# Side-chain swaps in a nanobody against a Haloarcula vallismortis protein

The target was the anaphase-promoting complex subunit 2 C-terminal domain-containing protein from Haloarcula vallismortis, possibly just one domain of it.

Target sequence: MIDGEQDLQELVVSIVESEDAVAVTAGLISQRMENRHGVEKDRRELREFLDGLVEEDVLEYNHGEYGEYTIPE

Starting nanobody: QVQLVESGGGLVRPGGSLRLSCAASGSIKRITYMGWYRQAPGKQRELVARITSRGKIKYADSVKGRFTISRDNAKNAVYLQMNSLKPEDTAVYYCNALIITLIAKTYWGQGTQVTVSS

A model of the two together, with the target as the first chain:
């Protein structure tokens, strides 16, 4: 069982899903993790984790004016 | 209330085929991915195959070319066609999915036994 990675994936995807009308940047994800869930993660490590989720097609990264994460339709 | 219901396991001789099915039911907003893990006696559970809502597929090296995963998004179902089965494929196979209701959670089926024996 890979509880730590599974738990982080669930948290990140939940944050991205729950954000309305705002750009969901890596910074916002980090802020929500810390402020709402008490989870601190090094920014480089978080970015690598997010890149992995994008590579696995769990998240999508949008390069527009602001780099943001969305859940693929 | 979300449930994964799987079926299709059984006993088969080497070289044979089986097809596993798994369907998600409940109040589901979306399913990010569905897939299959397996666990043989004395071994850790390992990924067999996973498919995302957009059809991106990952296979374990040991099953590439022999197993095919597919997904029916309308039915919230995933299938694993297992061909050219070998004794080393013997394991309990578990359906797995990352499902969004109000939040994202990982769900597992009850497991179905696949036995490949002479």
């Amino acid at each position: 069982m890979i509880d730590g990675e599974q738990d982080l994936q669930e948290l990140v995807v939940s944050i991205v899903e729950s954000e309305d009308a705002v750009a969901v940047t890596a910074g916002l994800i980090s802020q929500r993790m810390e402020n709402r869930h008490g989870v601190e993660k090094d920014r480089r490590e978080l970015r690598e984790f997010l890149d992995g989720l994008v590579e696995e097609d769990v998240l999508e990264y949008n390069h527009g004016e602001y780099g943001e994460y969305t859940i693929p339709e | 209330q979300v449930q994964l219901v799987e079926s299709g396991g059984g006993l088969v001789r080497p070289g044979g085929s089986l097809r596993l099915s798994c369907a998600a039911s409940g109040s589901i907003k979306r399913i990010t991915y569905m897939g299959w893990y397996r666990q043989a006696p004395g071994k850790q559970r390992e990924l067999v195959a996973r498919i995302t809502s957009r059809g991106k597929i990952k296979y374990a090296d040991s099953v590439k070319g022999r197993f095919t995963i597919s997904r029916d998004n309308a039915k919230n179902a995933v299938y694993l066609q297992m061909n050219s089965l070998k004794p080393e494929d013997t394991a309990v196979y578990y359906c797995n999915a990352l499902i969004i209701t109000l939040i994202a959670k990982t769900y597992w089926g009850q497991g179905t036994q696949v036995t490949v024996s002479s």

The nanobody lay across an acidic surface. Its CDR1 reached target Glu17, Val58 and the C-terminal tail, CDR2 faced Glu55 through Glu60, and CDR3 ran along the helix bearing Gln9, Glu10 and Val13. Numbering is sequential along each chain rather than by an antibody scheme.

All structures and binding effects were computed, not measured. Every swap was in the nanobody, and each mutant was compared with the template, meaning the best design so far.

## 1. Ser53Arg/Ile103Val/Ala104Asp

Computed binding went down sharply, and the mutant could not be placed reliably. Positions 53 and 103 had only grazed the target, but Ala104 in CDR3 had rested against target Glu10 and Val13. An aspartate there may have been repelled by the glutamate.

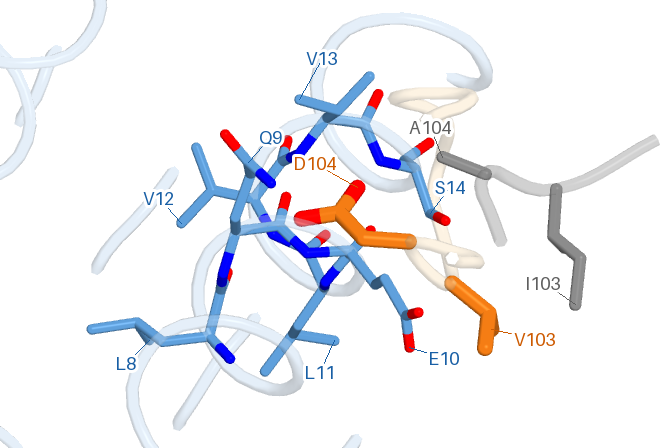
Ala104Asp and Ile103Val laid onto the earlier pose near target Glu10, Val13 and Ser14, with old side chains gray, new ones orange and target residues blue. The close-ups each come from a single predicted structure, whose polar contacts are dashed; only those that persist from model to model count as bonds in the text.

## 2. Ser53Leu/Leu102Pro

This pair came out ahead in the prediction and became the template. In CDR2, Leu53 packed against target Glu73, which serine had only brushed. Pro102 made slight contact with target Glu17 and may have stiffened CDR3.

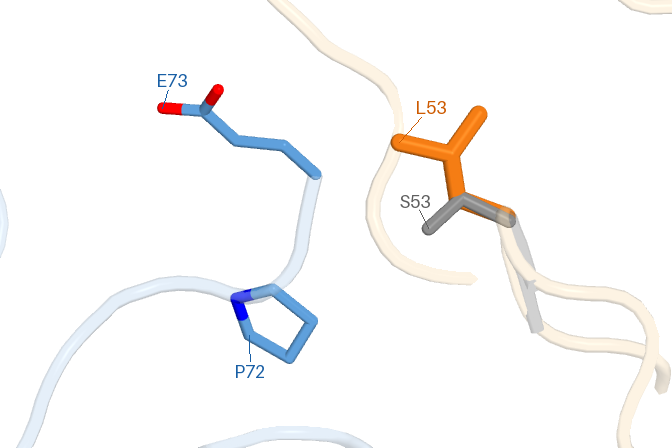
Ser53Leu beside target Pro72 and Glu73.

## 3. Arg30Lys/Thr32Ile/Tyr33Phe

Predicted affinity rose, and these CDR1 swaps were carried forward. Lys30 gave up arginine's salt bridge to target Glu17 but hydrogen-bonded to the Pro72 backbone. Ile32 and Phe33 stayed against target Val58, although Tyr33's hydrogen bond to Gln9 was lost. Less polar neighbors plausibly suited that valine.

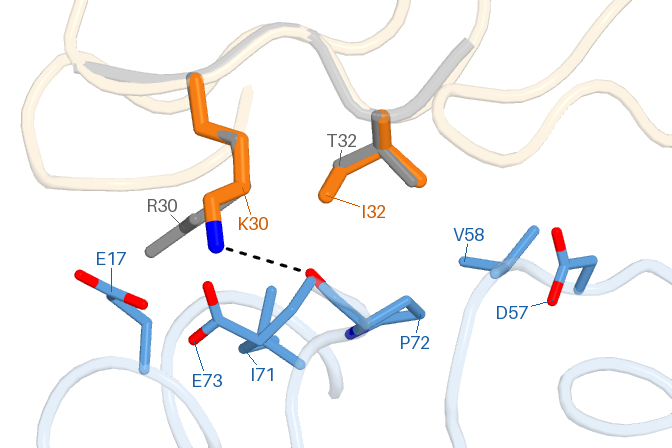
Arg30Lys and Thr32Ile with target Glu17, Val58, Ile71 and Pro72.

## 4. Arg50Lys/Arg54Phe/Leu98Val

The mutant was expected to be a much weaker binder, and its placement was uncertain. In the template, Arg50 had paired with target Glu56, Arg54 with Asp57 and Glu60, and Leu98 had touched Gln9. Phenylalanine cannot form salt bridges, making position 54 a reasonable suspect.

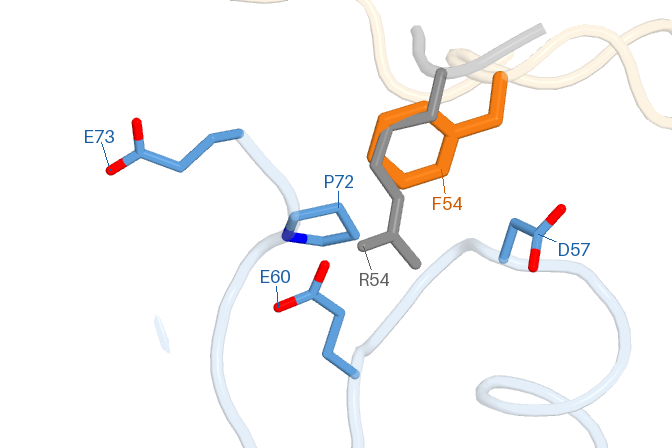
Arg54Phe near target Asp57, Glu60 and Pro72.

## 5. Arg50Leu/Arg54Met/Ile100Val

Predicted affinity fell steeply. Leu50 lost touch with the target, while Met54 still lay against target Asp57 and Pro72 but formed no salt bridges. The shorter Val100 no longer reached target Val13. Packing alone apparently could not replace the CDR2 charges.

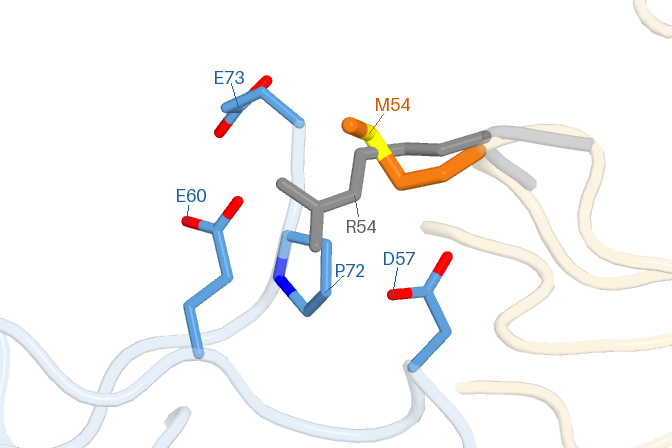
Arg54Met among target Asp57, Glu60 and Pro72.

## 6. Phe33Leu/Arg54Lys/Lys56Tyr

These swaps were predicted to be strongly deleterious. Lys54 paired only with target Glu60, whereas arginine's broader charged group had also engaged Asp57. Tyr56 packed against target Glu56 and Asp57 but lost the hydrogen bond to the Glu55 backbone, and Leu33 scarcely reached Val58.

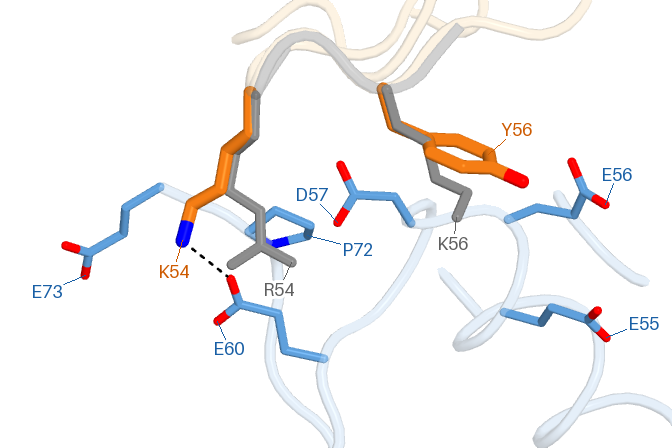
Arg54Lys and Lys56Tyr facing target Glu55, Glu56, Asp57 and Glu60.

## 7. Leu53Val/Ile103Pro/Lys105Arg

Computed binding went up, making this the new template. Val53 settled against target Pro72 instead of Glu73, a natural nonpolar pairing, and nanobody Lys30 gained a salt bridge to Glu73. Pro103 and Arg105 remained peripheral. Since Phe33 and Ala104 lost some packing, the source of the gain was unclear.

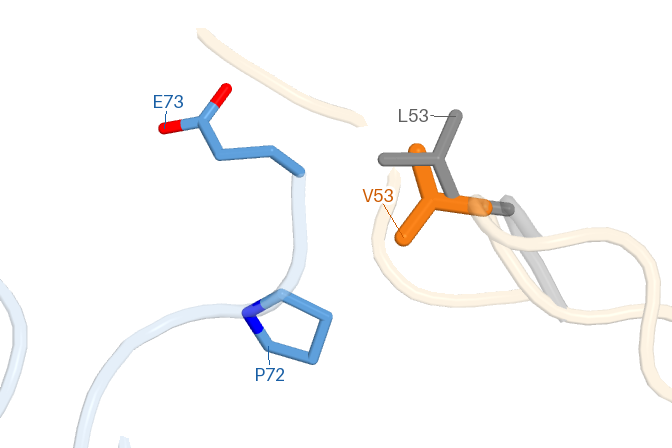
Leu53Val next to target Pro72 and Glu73.

## 8. Ile32Val/Lys58His/Thr106Val

This mutant came out behind in the prediction. Val32 still met target Val58, but His58 lost lysine's salt bridge to Glu56. Val106, lacking a hydroxyl, kept only its backbone hydrogen bond to target Glu10. Either polar loss could have mattered, as could the reduced packing of nanobody Ile100.

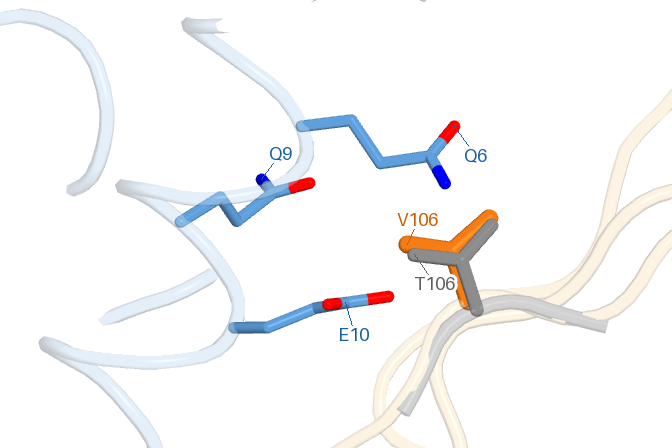
Thr106Val against target Gln6, Gln9 and Glu10.

## 9. Ile32Val/Leu98Tyr

A large drop in predicted affinity followed, with no dependable binding geometry. Ile32 had contacted target Val58, and Leu98 in CDR3 had contacted Gln9. Tyrosine may have brought its hydroxyl into a spot with no suitable partner.

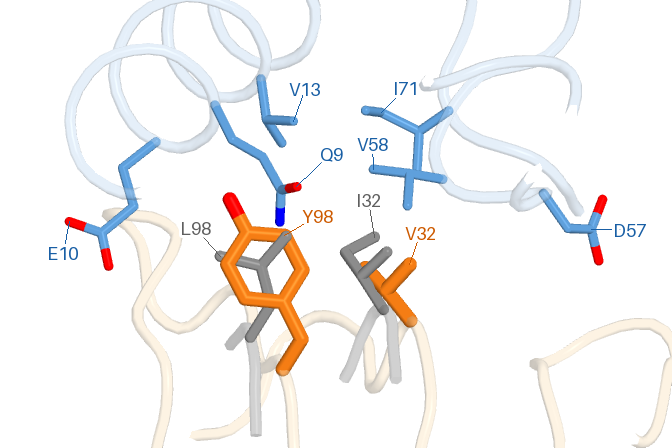
Leu98Tyr and Ile32Val near target Gln9, Val13 and Val58.

## 10. Arg50Gln/Leu98Trp

Computed binding went far down, and the complex was poorly defined. Neutral glutamine could not reproduce Arg50's salt bridge to target Glu56, and tryptophan may have been too bulky beside Gln9.

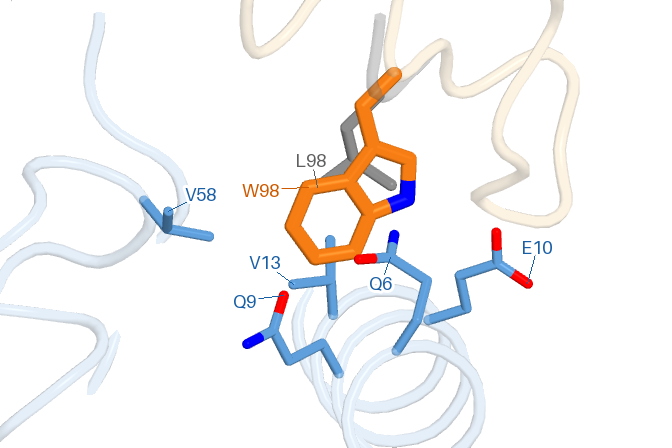
Leu98Trp near target Gln9, Glu10, Val13 and Val58.

## 11. Lys29Arg/Leu98Gly/Ala104Lys

The prediction put this mutant far behind, without a trustworthy pose. Arg29 preserved the charge that had paired with target Glu17, but glycine removed the side chain facing Gln9. Lysine may have crowded target Val13 and Ser14, where Ala104 had fitted closely.

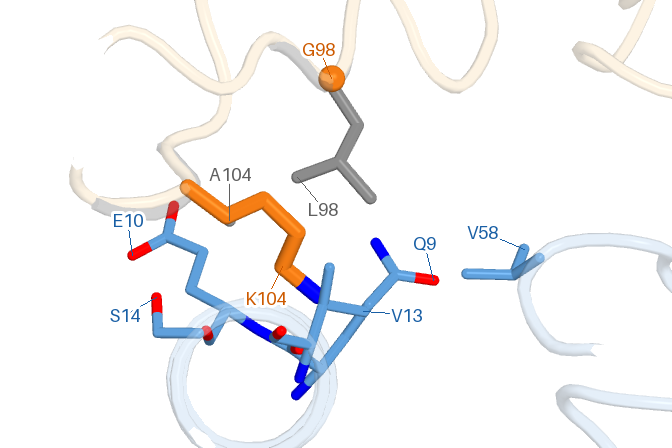
Ala104Lys and Leu98Gly laid onto the earlier pose near target Gln9, Val13 and Ser14.

## 12. Lys30Ile/Arg105Ile/Thr106Ser

This combination was predicted to be neutral, so the template stayed. Ser106 retained both the side-chain and backbone hydrogen bonds to target Glu10, and Ile105 was as peripheral as arginine had been. Ile30 lost the salt bridge to target Glu73, suggesting that this pairing was dispensable.

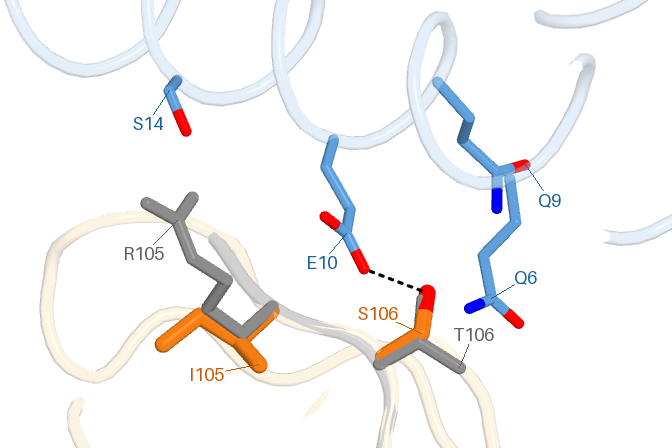
Thr106Ser and Arg105Ile near target Gln6, Glu10 and Ser14.

## 13. Leu98Glu/Ile100Arg/Thr106Asn

A much weaker binder was expected, and no reliable arrangement emerged. Glu98 brought negative charge toward the acidic target, and Arg100 replaced a hydrophobic contact with Val13 and Ile71. Asn106 may also have disturbed the hydrogen bonding to target Glu10.

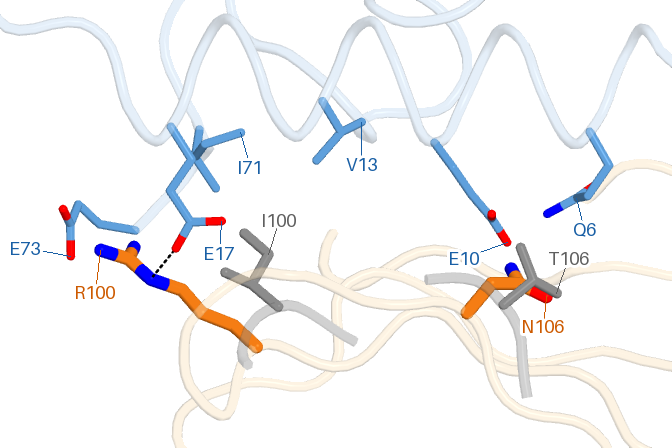
Ile100Arg and Thr106Asn near target Glu10, Val13, Glu17 and Ile71.

## 14. Thr52Asp/Ile100Phe

Predicted affinity fell heavily. Asp52 lost threonine's hydrogen bond to target Asp57, probably because the like charges repelled. Phe100 left target Val13 and Ile71 to lie against Ser14 and Glu17. CDR1 contacts shifted too, with Ile32 leaving target Val58.

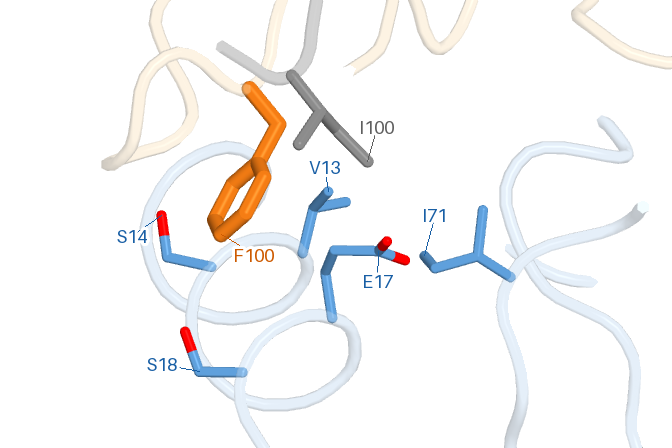
Ile100Phe among target Val13, Ser14, Glu17 and Ile71.

## 15. Lys30Arg/Val53Ser/Pro103Glu

Computed binding went down. Arg30 kept lysine's contacts, but Ser53 only skimmed target Pro72, and Glu103 added an acid near an already negative surface. Nanobody Ile100 also slipped off target Val13 and Ile71, so lost nonpolar packing may have contributed.

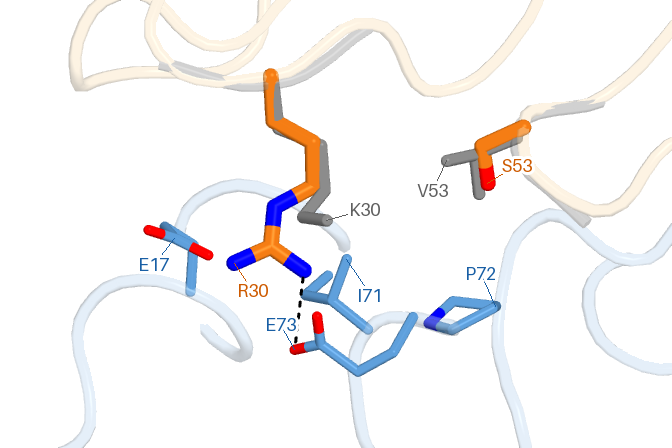
Lys30Arg and Val53Ser beside target Ile71, Pro72 and Glu73.

## 16. Ile32Val/Leu98Phe

Predicted affinity was essentially unchanged, and the template was retained. Val32 stayed on target Val58. Phe98 reached target Glu10, Val13 and Val58 as well as Gln9, while nanobody Ile100 lost Val13. Mutant 9 differed only by having tyrosine at 98, which pointed to the hydroxyl as the cause of its large predicted loss.

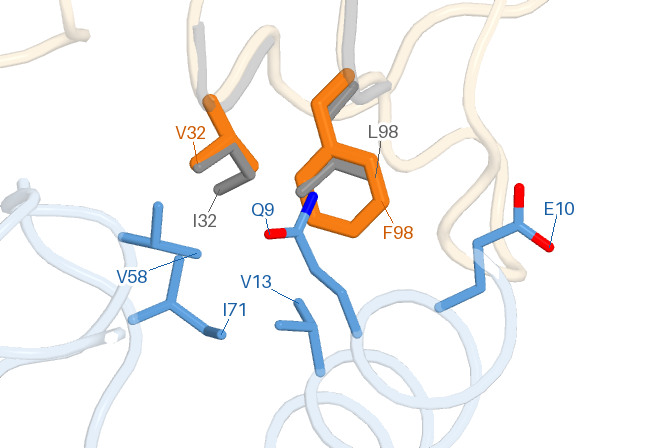
Leu98Phe and Ile32Val with target Gln9, Glu10, Val13 and Val58.

## What the predictions favored

Mutant 7 was the best overall, expected to be a much stronger binder than the start, with a confidently modelled interface. It carried Arg30Lys/Thr32Ile/Tyr33Phe/Ser53Val/Leu102Pro/Ile103Pro/Lys105Arg.

Final nanobody: QVQLVESGGGLVRPGGSLRLSCAASGSIKKIIFMGWYRQAPGKQRELVARITVRGKIKYADSVKGRFTISRDNAKNAVYLQMNSLKPEDTAVYYCNALIITPPARTYWGQGTQVTVSS

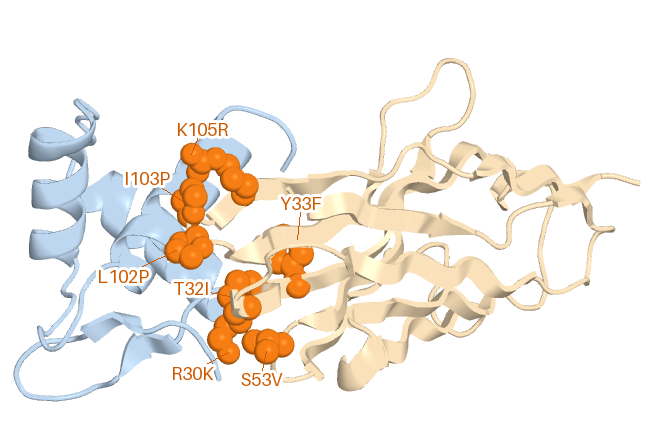
The final complex, with the target pale blue, the nanobody pale orange and side chains that differ from the start as orange spheres.

Because swaps came in groups, most single-position preferences remained inferences. The predictions favored positive CDR2 side chains against the target's Glu55 to Glu60 stretch: Arg50, Arg54, Lys56 and Lys58, with Thr52 hydrogen-bonding to Asp57. Nanobody Lys29 supplied a further charge for target Glu17.

Elsewhere they favored well-fitted nonpolar residues: Ile or Val at 32 and Phe33 against target Val58, Val53 against Pro72, Leu or Phe at 98 beside Gln9, and Ile100 across Val13 and Ile71. Along the target helix, they preferred a small Ala104 and a hydroxyl-bearing Thr or Ser at 106 for Glu10. Positions 30 and 105 appeared more forgiving.

The changes to avoid, by these predictions, were removing CDR2 charges, adding acids at the interface, enlarging residues 100 or 104, and placing tyrosine at 98.